# A nanobody against ribosomal protein L7AE

The surface covered by this binder spanned helices, strands and loops of the large-subunit ribosomal protein L7AE from Bacillota, and it mixed hydrophobic side chains with charged and polar ones. The binder was a nanobody of 126 residues, numbered here sequentially, without an antibody numbering scheme.

Target sequence: MAIDKLATATEKTVGFKQTKKAIEKGKAKLVFLAKDADDHIFNPLLELCQQKGVVYEIVDTMEQLGKASGIQVGAAAAAVIEE

Starting nanobody: QVQLVESGGGLVQPGGSLRLSCAASGSISSYEMMGWYRQAPGKQRELVAHIFSDGRTGYADSVKGRFTISRDNAKNTVYLQMNSLKPEDTAVYYCNEDYFDRYGGVYRRILRYDSWGQGTQVTVSS

Co-folded model of the target and the binder:
Amino acid sequence: MAIDKLATATEKTVGFKQTKKAIEKGKAKLVFLAKDADDHIFNPLLELCQQKGVVYEIVDTMEQLGKASGIQVGAAAAAVIEE
Amino acid sequence: QVQLVESGGGLVQPGGSLRLSCAASGSISSYEMMGWYRQAPGKQRELVAHIFSDGRTGYADSVKGRFTISRDNAKNTVYLQMNSLKPEDTAVYYCNEDYFDRYGGVYRRILRYDSWGQGTQVTVSS
């Protein structure tokens, strides 16, 4: 359900830097984090979501998240943008 | 609503070890992620370590190689083994969980950490 919103979203971020910026600016509606991502990516984004009160979902693998994001490689993080 | 109780803190010398326990009032097998957090006076609470239901773990860089998180589903307990303790590890340590609804094959995460326990104090001092 939630990952379907990422697949069909016209405005989204994919990757650490874009997703982090979107959370910081309050533009991230729903964040996805892959649980096999490196700690230095997963941990800061998790903590930022908790701090900012952003709803997040944990996805099983970076491969699954990359596919849902419409890219040919794995993704550690992604977000649906509010506008 | 599952209650979590932290224990095992204390006063130790630098280089010492402690093992923290997080006892749950119910089954922890339904929690996709559980974690240890800490808060030093005047600082924000920070993530220390986390463990997923499939056993995968992650750590803050400041504790990697010194701390080990583990879980025992039969005892409904998550542990944090802390070795080679340093004065900067001094903090109140808390555990918390994220509920993960696996029904119908749809994964949903509902953040449930607006309720923190009392924590357990760890003090590393000569």
């Amino acid at each position: 359900m939630a990952i379907d919103k990422l697949a069909t979203a016209t405005e989204k971020t994919v990757g650490f830097k874009q997703t982090k910026k979107a959370i910081e600016k309050g533009k991230a509606k729903l964040v996805f984090l892959a649980k096999d991502a490196d700690d230095h990516i997963f941990n800061p984004l998790l903590e930022l979501c908790q701090q900012k009160g952003v709803v997040y979902e944990i996805v099983d693998t970076m491969e699954q998240l990359g596919k849902a994001s419409g890219i040919q490689v794995g993704a550690a993080a992604a977000a649906v943008i509010e506008e | 609503q599952v209650q979590l109780v932290e224990s095992g803190g204390g006063l130790v010398q630098p280089g010492g070890s402690l093992r923290l326990s997080c006892a749950a009032s119910g089954s922890i097998s339904s929690y996709e992620m559980m974690g240890w957090y800490r808060q030093a006076p005047g600082k924000q609470r920070e993530l220390v370590a986390h463990i997923f239901s499939d056993g995968r773990t992650g750590y803050a860089d400041s504790v990697k190689g010194r701390f080990t998180i583990s879980r025992d589903n039969a005892k409904n307990t998550v542990y944090l083994q802390m070795n080679s303790l340093k004065p900067e590890d001094t903090a109140v340590y808390y555990c918390n969980e994220d509920y993960f609804d696996r029904y119908g094959g749809v994964y949903r995460r509902i953040l449930r950490y607006d309720s923190w326990g009392q924590g357990t104090q760890v003090t590393v001092s000569s």

All structures and binding outcomes came from computer prediction, with nothing measured in the lab. Each variant was built on the best design up to that point, the current lead, and compared with it. The first lead was the starting nanobody, which could not be placed reliably on the target.

## Tyr31→Asp

With Tyr31→Asp, predicted binding deteriorated versus the current lead. This CDR1 substitution exchanged an aromatic ring for a short, negatively charged side chain. Neither design had a dependable pose, so the decline could not be traced to any contact. Tyr31 stayed.

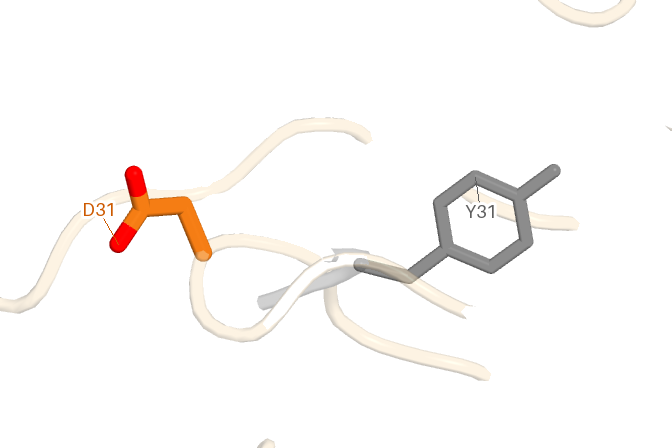
Tyr31→Asp, with no target residue near enough to draw; close-ups show the old side chain in gray, the new one in orange and target residues in blue. Each close-up shows one of several predicted models, with close polar atoms joined by dashes; only those that persist from model to model count as bonds in the text.

## Met33→Ile

Against the target, Met33→Ile was a predicted regression from the current lead. Isoleucine kept this CDR1 position hydrophobic, but it branches close to the backbone and has less reach and flexibility than methionine. Shape may therefore have mattered, although both placements were too uncertain to tell. Met33 was retained.

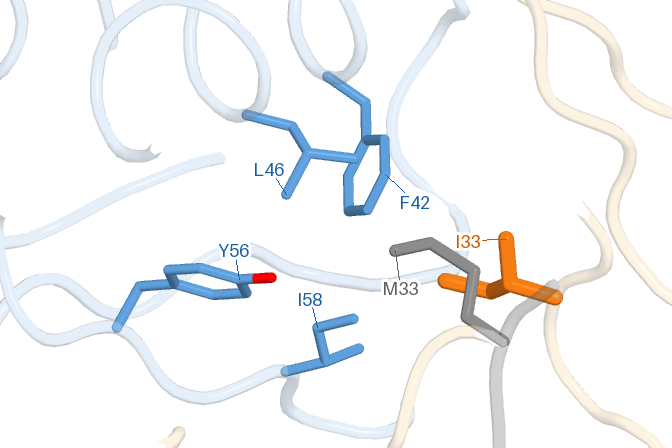
Met33→Ile with target residues Phe42, Leu46, Tyr56 and Ile58.

## Glu32→Asn/Val106→Ile

For binding to the target, Glu32→Asn/Val106→Ile was predicted to be beneficial. The nanobody now had a credible pose, in which Ile106 in CDR3 lay against the target's helical Ile3, while Asn32 in CDR1 made no persistent contact. The extra carbon of isoleucine may have improved hydrophobic packing, and removing a negative charge may have helped near a target with several acidic residues. Their contributions could not be separated, and both were carried forward.

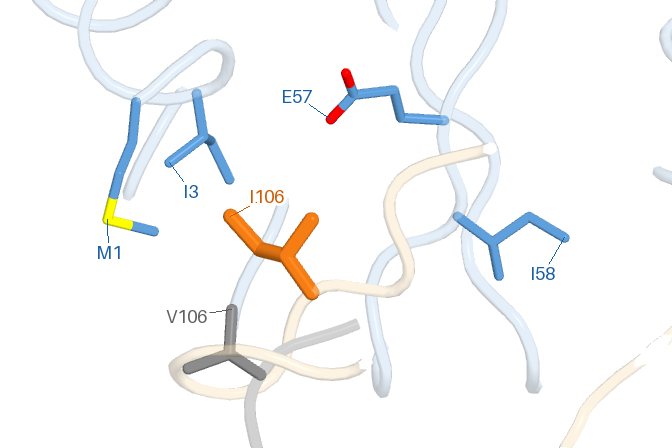
Val106→Ile with target residues Met1, Ile3, Glu57 and Ile58.

## Tyr113→Asp

With Tyr113→Asp, predicted binding held steady versus the current lead. Neither side chain at this CDR3 position engaged the target consistently, which probably explains why so large a chemical change mattered so little. The binder's Ile106 picked up a contact with target Glu57, but the lead was unchanged.

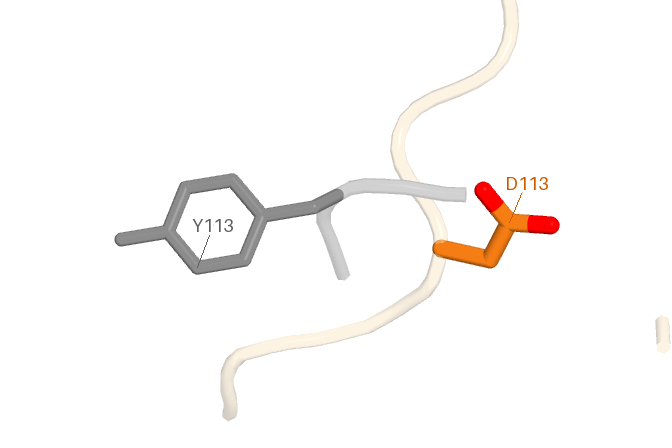
Tyr113→Asp, with no target residue near enough to draw.

## Gly58→Ser/Arg108→Tyr

Gly58→Ser/Arg108→Tyr was a large predicted regression from the current lead. In the lead, Gly58 in CDR2 only grazed the target's Asn43, and Arg108 in CDR3 rested against the target's Glu57. The variant could no longer be placed reliably. Serine may have crowded the first site, or tyrosine may have been a poor neighbor for the acidic glutamate. Neither substitution was kept.

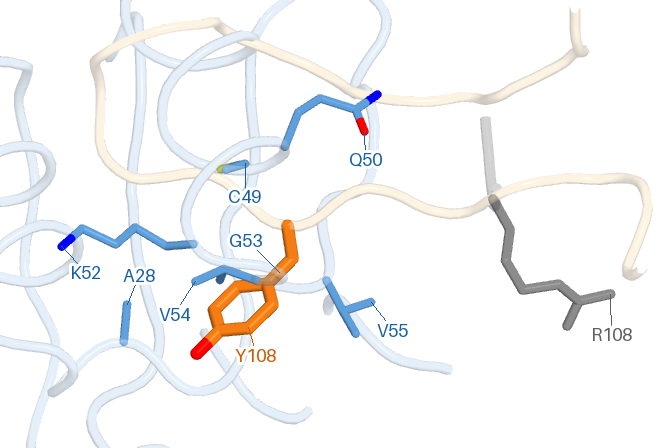
Arg108→Tyr, overlaid on the earlier design's pose, with target residues including Cys49, Gln50, Val54 and Val55.

## Arg56→Lys/Asp101→Glu

For predicted binding, Arg56→Lys/Asp101→Glu was about neutral. Arg56 in CDR2 had hydrogen-bonded to the target backbone at Lys35 and Ala37, formed a salt bridge with Asp39 and packed against Phe42. Lysine kept the backbone bond to target Lys35 and lay against that residue, giving up the rest. Position 101 in CDR3 had no lasting contact in either form.

Elsewhere, the binder's Tyr107 gained packing and a hydrogen bond with target Asp60. Gains and losses may have balanced, and the pair was not adopted.

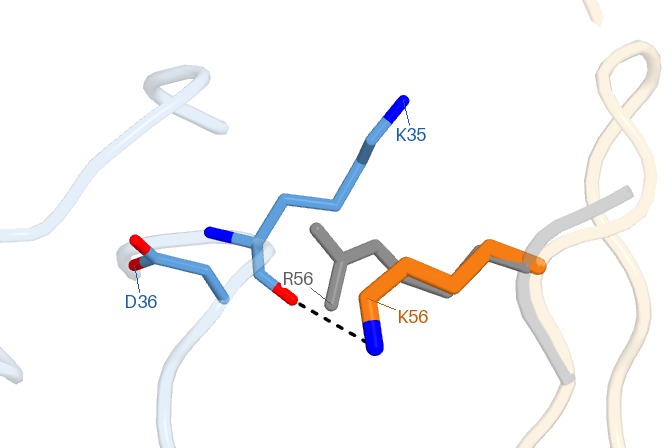
Arg56→Lys with target residues Lys35 and Asp36.

## Tyr99→Pro/Leu111→Asn

With Tyr99→Pro/Leu111→Asn, predicted binding improved over the current lead. Neither CDR3 position touched the target steadily before or after, yet other contacts shifted. The binder's Leu47 settled against target Asn43, its Phe52 met target Lys35, and its Arg56 hydrogen-bonded to the backbone of target Asp36. Binder Tyr31 lost target Lys35, and binder Phe100 lost target Tyr56.

Proline restricts the backbone and asparagine is more comfortable in water than leucine, so the pair may have acted indirectly through the shape of CDR3. Both entered the lead.

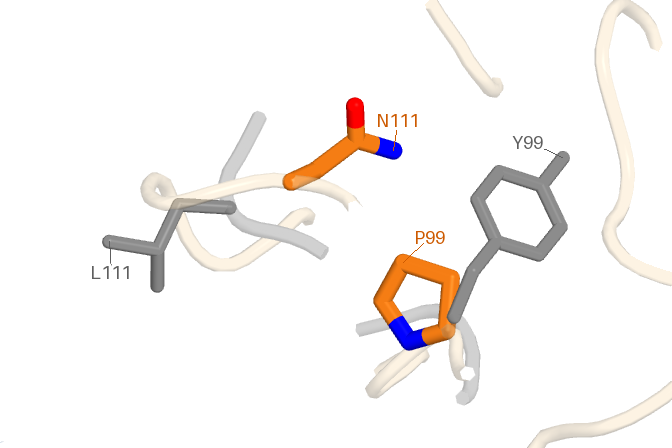
Tyr99→Pro/Leu111→Asn, with no target residue near enough to draw.

## His50→Asp/Gly58→Arg

His50→Asp/Gly58→Arg was a severe predicted regression from the current lead. His50 in CDR2 had packed on the target's Phe42 and hydrogen-bonded to its Asn43, while Gly58 lightly brushed target Asp39. The variant had no trustworthy pose. Aspartate lacks a ring to lay against phenylalanine, and arginine may have been too bulky despite the acidic neighbor. Either could have been responsible, and both were discarded.

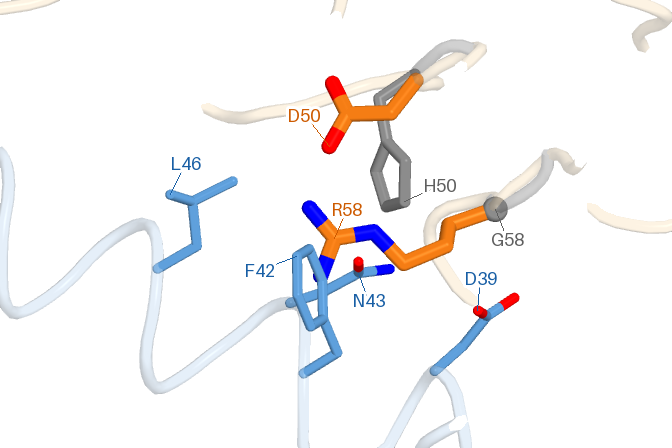
His50→Asp/Gly58→Arg, overlaid on the earlier design's pose, with target residues Asp39, Phe42, Asn43 and Leu46.

## Arg108→Asn/Arg109→Leu

For binding to the target, Arg108→Asn/Arg109→Leu was predicted to be strongly detrimental. In CDR3, Arg108 had lain against target Met1 and Glu57, and Arg109 against target Tyr56. Without them the placement became unreliable. Both replacements were shorter and uncharged, so the loop plausibly lost reach as well as attraction to the acidic edge of this strand. The arginines stayed.

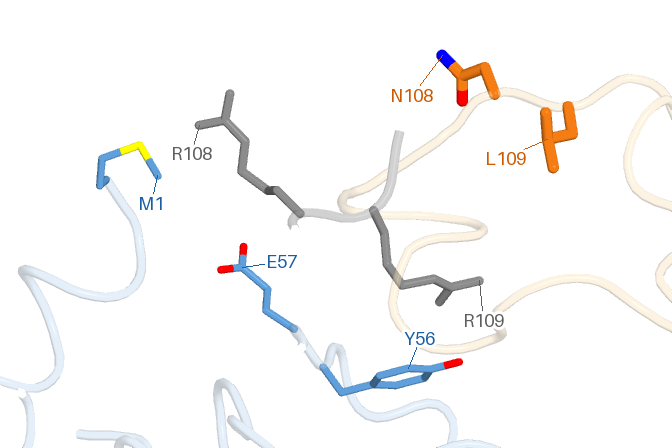
Arg108→Asn/Arg109→Leu, overlaid on the earlier design's pose, with target residues Met1, Tyr56 and Glu57.

## Asp54→Asn

With Asp54→Asn, predicted binding deteriorated sharply versus the current lead. Asp54 in CDR2 had formed a salt bridge with the target's Lys35, whereas asparagine made only glancing contact. The pose moved: binder Arg56 lost its packing on target Lys35, framework Lys64 lost its salt bridge to target Asp39, and binder Ile106 left target Val59.

Aspartate and asparagine are nearly the same size, so this comparison pointed to the negative charge as an anchor for the pose. Asp54 was retained.

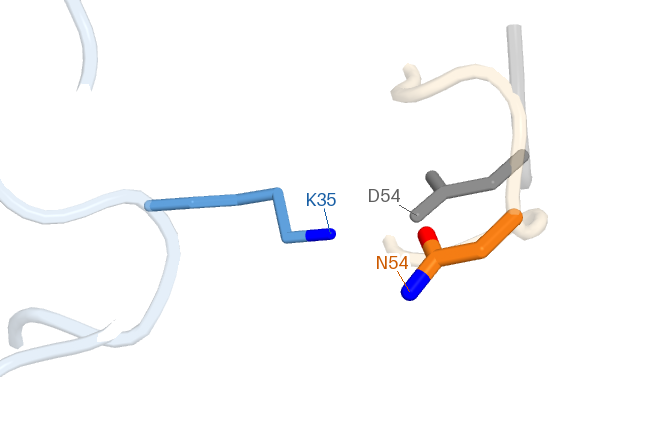
Asp54→Asn with target residue Lys35.

## Phe52→Leu/Arg109→Leu

Phe52→Leu/Arg109→Leu was a major predicted regression from the current lead. Phe52 in CDR2 had sat among target Lys35, Phe42 and Ile58, and Arg109 had rested on target Tyr56. No dependable pose remained. Leucine may have filled the Phe52 site less well than a flat ring, but Arg109→Leu had now appeared in both this setback and an earlier one, so it could equally have been the cause. The lead was unchanged.

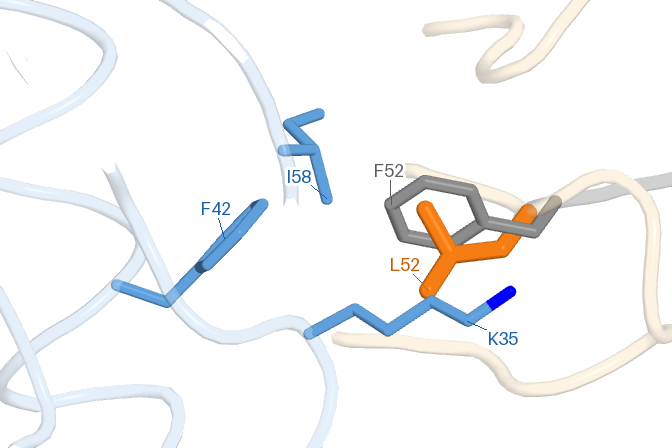
Phe52→Leu with target residues Lys35, Phe42 and Ile58.

## Arg108→Tyr

For predicted binding, Arg108→Tyr alone was strongly detrimental. Arginine had packed against target Met1 and Glu57, and with tyrosine the nanobody could not be positioned with any certainty. A flexible, positive side chain probably suited the glutamate's surroundings better than a rigid, neutral ring. This substitution might thus have been enough to explain the earlier decline with Gly58→Ser. Arg108 stayed.

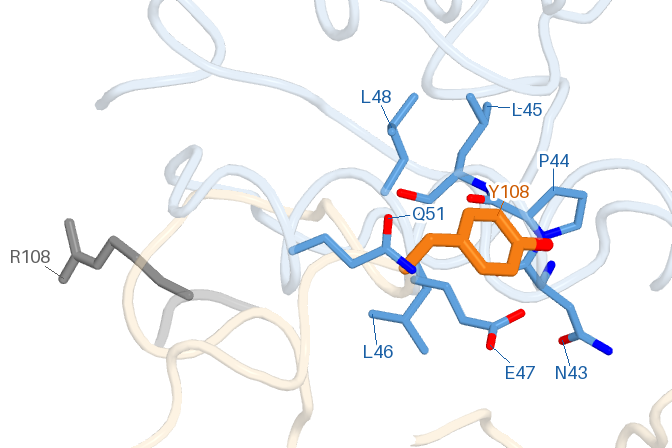
Arg108→Tyr, overlaid on the earlier design's pose, with target residues including Asn43, Leu46, Glu47 and Gln51.

## Arg56→Lys

With Arg56→Lys alone, predicted binding improved greatly over the current lead. Arginine had packed against target Lys35 and Asp36 and hydrogen-bonded to their backbone. Lysine kept only the interactions with Lys35. Binder Ile106 also lost target Val59, and binder Tyr107 lost its hydrogen bond to target Asp60.

These losses did not explain the gain. The same substitution had been neutral alongside Asp101→Glu, before Pro99 and Asn111 were present, so its value apparently depended on context. Lys56 was carried forward.

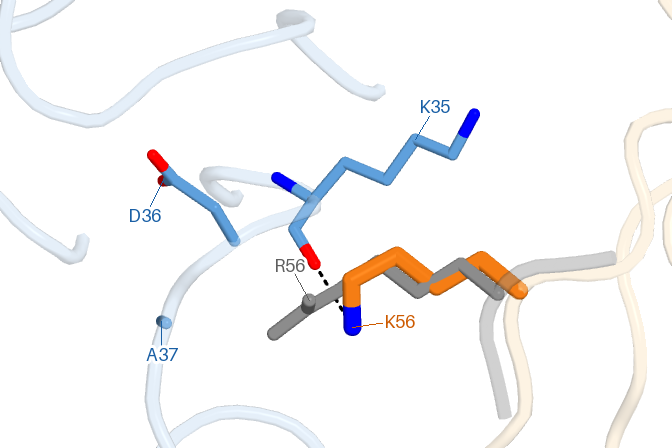
Arg56→Lys with target residues Lys35, Asp36 and Ala37.

## Gly104→Arg

Gly104→Arg was a predicted improvement on the current lead. This CDR3 position hydrogen-bonded through its backbone to the target's Gln64 both before and after, so no new contact accounted for the result. Replacing glycine may have stiffened the loop, or the positive charge may have complemented acidic target residues at a distance. Arg104 joined the lead.

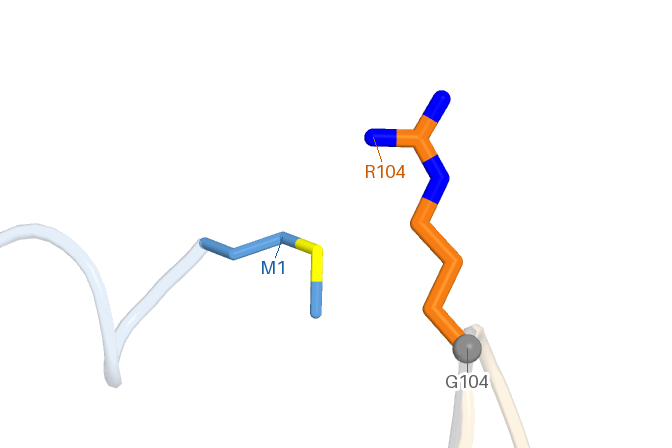
Gly104→Arg with target residue Met1.

## Phe100→Ile/Arg104→Ser

For binding to the target, Phe100→Ile/Arg104→Ser was predicted to be highly detrimental. In CDR3, Ile100 kept the phenylalanine's contact with target Ile58 and added Asp60. Ser104 lost the backbone bond to target Gln64 and only skimmed that residue and Ile3.

The pose shifted. Binder Tyr31 gained hydrogen bonds to target Lys35 and Asp60, but packing was lost between binder Leu47 and target Glu47, binder Phe52 and target Ile58, and binder Lys56 and target Lys35. The new contacts apparently did not compensate. Neither substitution could be singled out, and both were dropped.

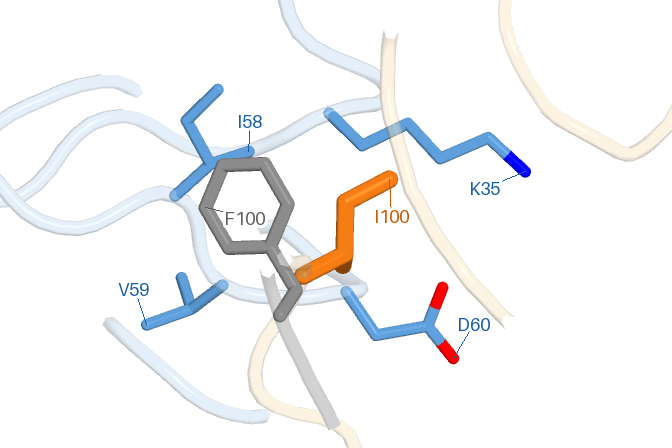
Phe100→Ile with target residues Lys35, Ile58, Val59 and Asp60.

## Phe52→Tyr/Ile106→Gly

With Phe52→Tyr/Ile106→Gly, predicted binding deteriorated steeply versus the current lead. Phe52 had contacted target Lys35, Phe42 and Ile58, while Ile106 had covered target Met1, Ile3 and Glu57. The variant lacked a credible pose. Tyrosine may have pushed a hydroxyl into a largely nonpolar site, and glycine removed the packing side chain at 106 altogether. Either might have sufficed, and neither was kept.

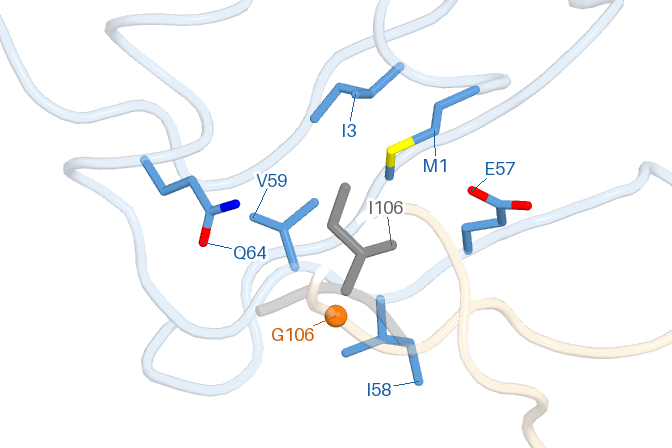
Ile106→Gly, overlaid on the earlier design's pose, with target residues including Met1, Ile3, Glu57 and Ile58.

## Tyr103→Ser

Tyr103→Ser was a large predicted regression from the current lead. The tyrosine in CDR3 had packed against the target's Met1, which serine scarcely reached, and binder Ile106 regained target Val59 without rescuing the variant. Both side chains carry a hydroxyl, so the ring's bulk and reach were probably what mattered. Tyr103 stayed.

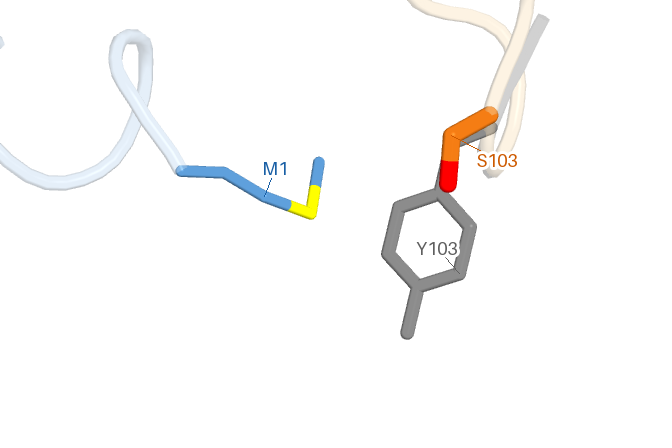
Tyr103→Ser with target residue Met1.

## The resulting design

The best design overall carried Glu32→Asn/Arg56→Lys/Tyr99→Pro/Gly104→Arg/Val106→Ile/Leu111→Asn. Its predicted binding was far better than that of the starting nanobody, and its interface was modelled with confidence.

Final nanobody: QVQLVESGGGLVQPGGSLRLSCAASGSISSYNMMGWYRQAPGKQRELVAHIFSDGKTGYADSVKGRFTISRDNAKNTVYLQMNSLKPEDTAVYYCNEDPFDRYRGIYRRINRYDSWGQGTQVTVSS

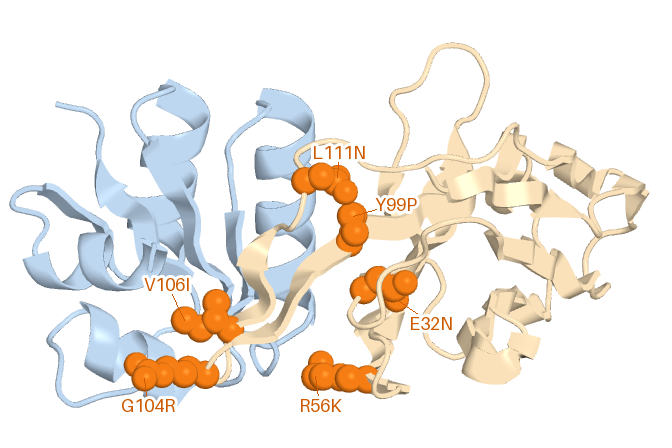
The whole final complex, with the target in pale blue, the binder in pale orange and side chains that differ from the start as orange spheres.

## What this target wants from a binder

Around the target's Lys35, the predictions favored a negative charge at binder position 54. In the later lead they also preferred lysine to arginine at 56. Binder Phe52 bridged target Lys35, Phe42 and Ile58, with Met33 and His50 also packing on Phe42 and Phe100 on Ile58. Positions 50, 52 and 100 were changed only in pairs, so their individual requirements remained uncertain.

Along the target's strand and amino terminus, the predictions favored a large ring at binder position 103 against Met1 and arginine at 108 beside Glu57. Arginine was also preferred to glycine at 104. Hydrophobic Ile106 covered target Met1 and Ile3, and Arg109 hydrogen-bonded to target Tyr56, although neither was tested alone.

Several contacts were never varied. The backbones of binder Gly105 and Tyr107 paired with those of target Asp60 and Ile58. Binder Arg102 and Lys64 formed salt bridges with target Asp60 and Asp39, respectively, and framework Tyr37, Leu47 and Asp61 met the target's helix.

The predictions argued most clearly against neutralizing the binder's Asp54, shrinking Tyr103 or putting tyrosine at 108. More tentatively, they discouraged adding a side chain at Gly58 or stripping away the packing groups at 52, 106 and 109. They did not consistently reward additional contacts, and they left room for gains at CDR positions that never steadily touched the target.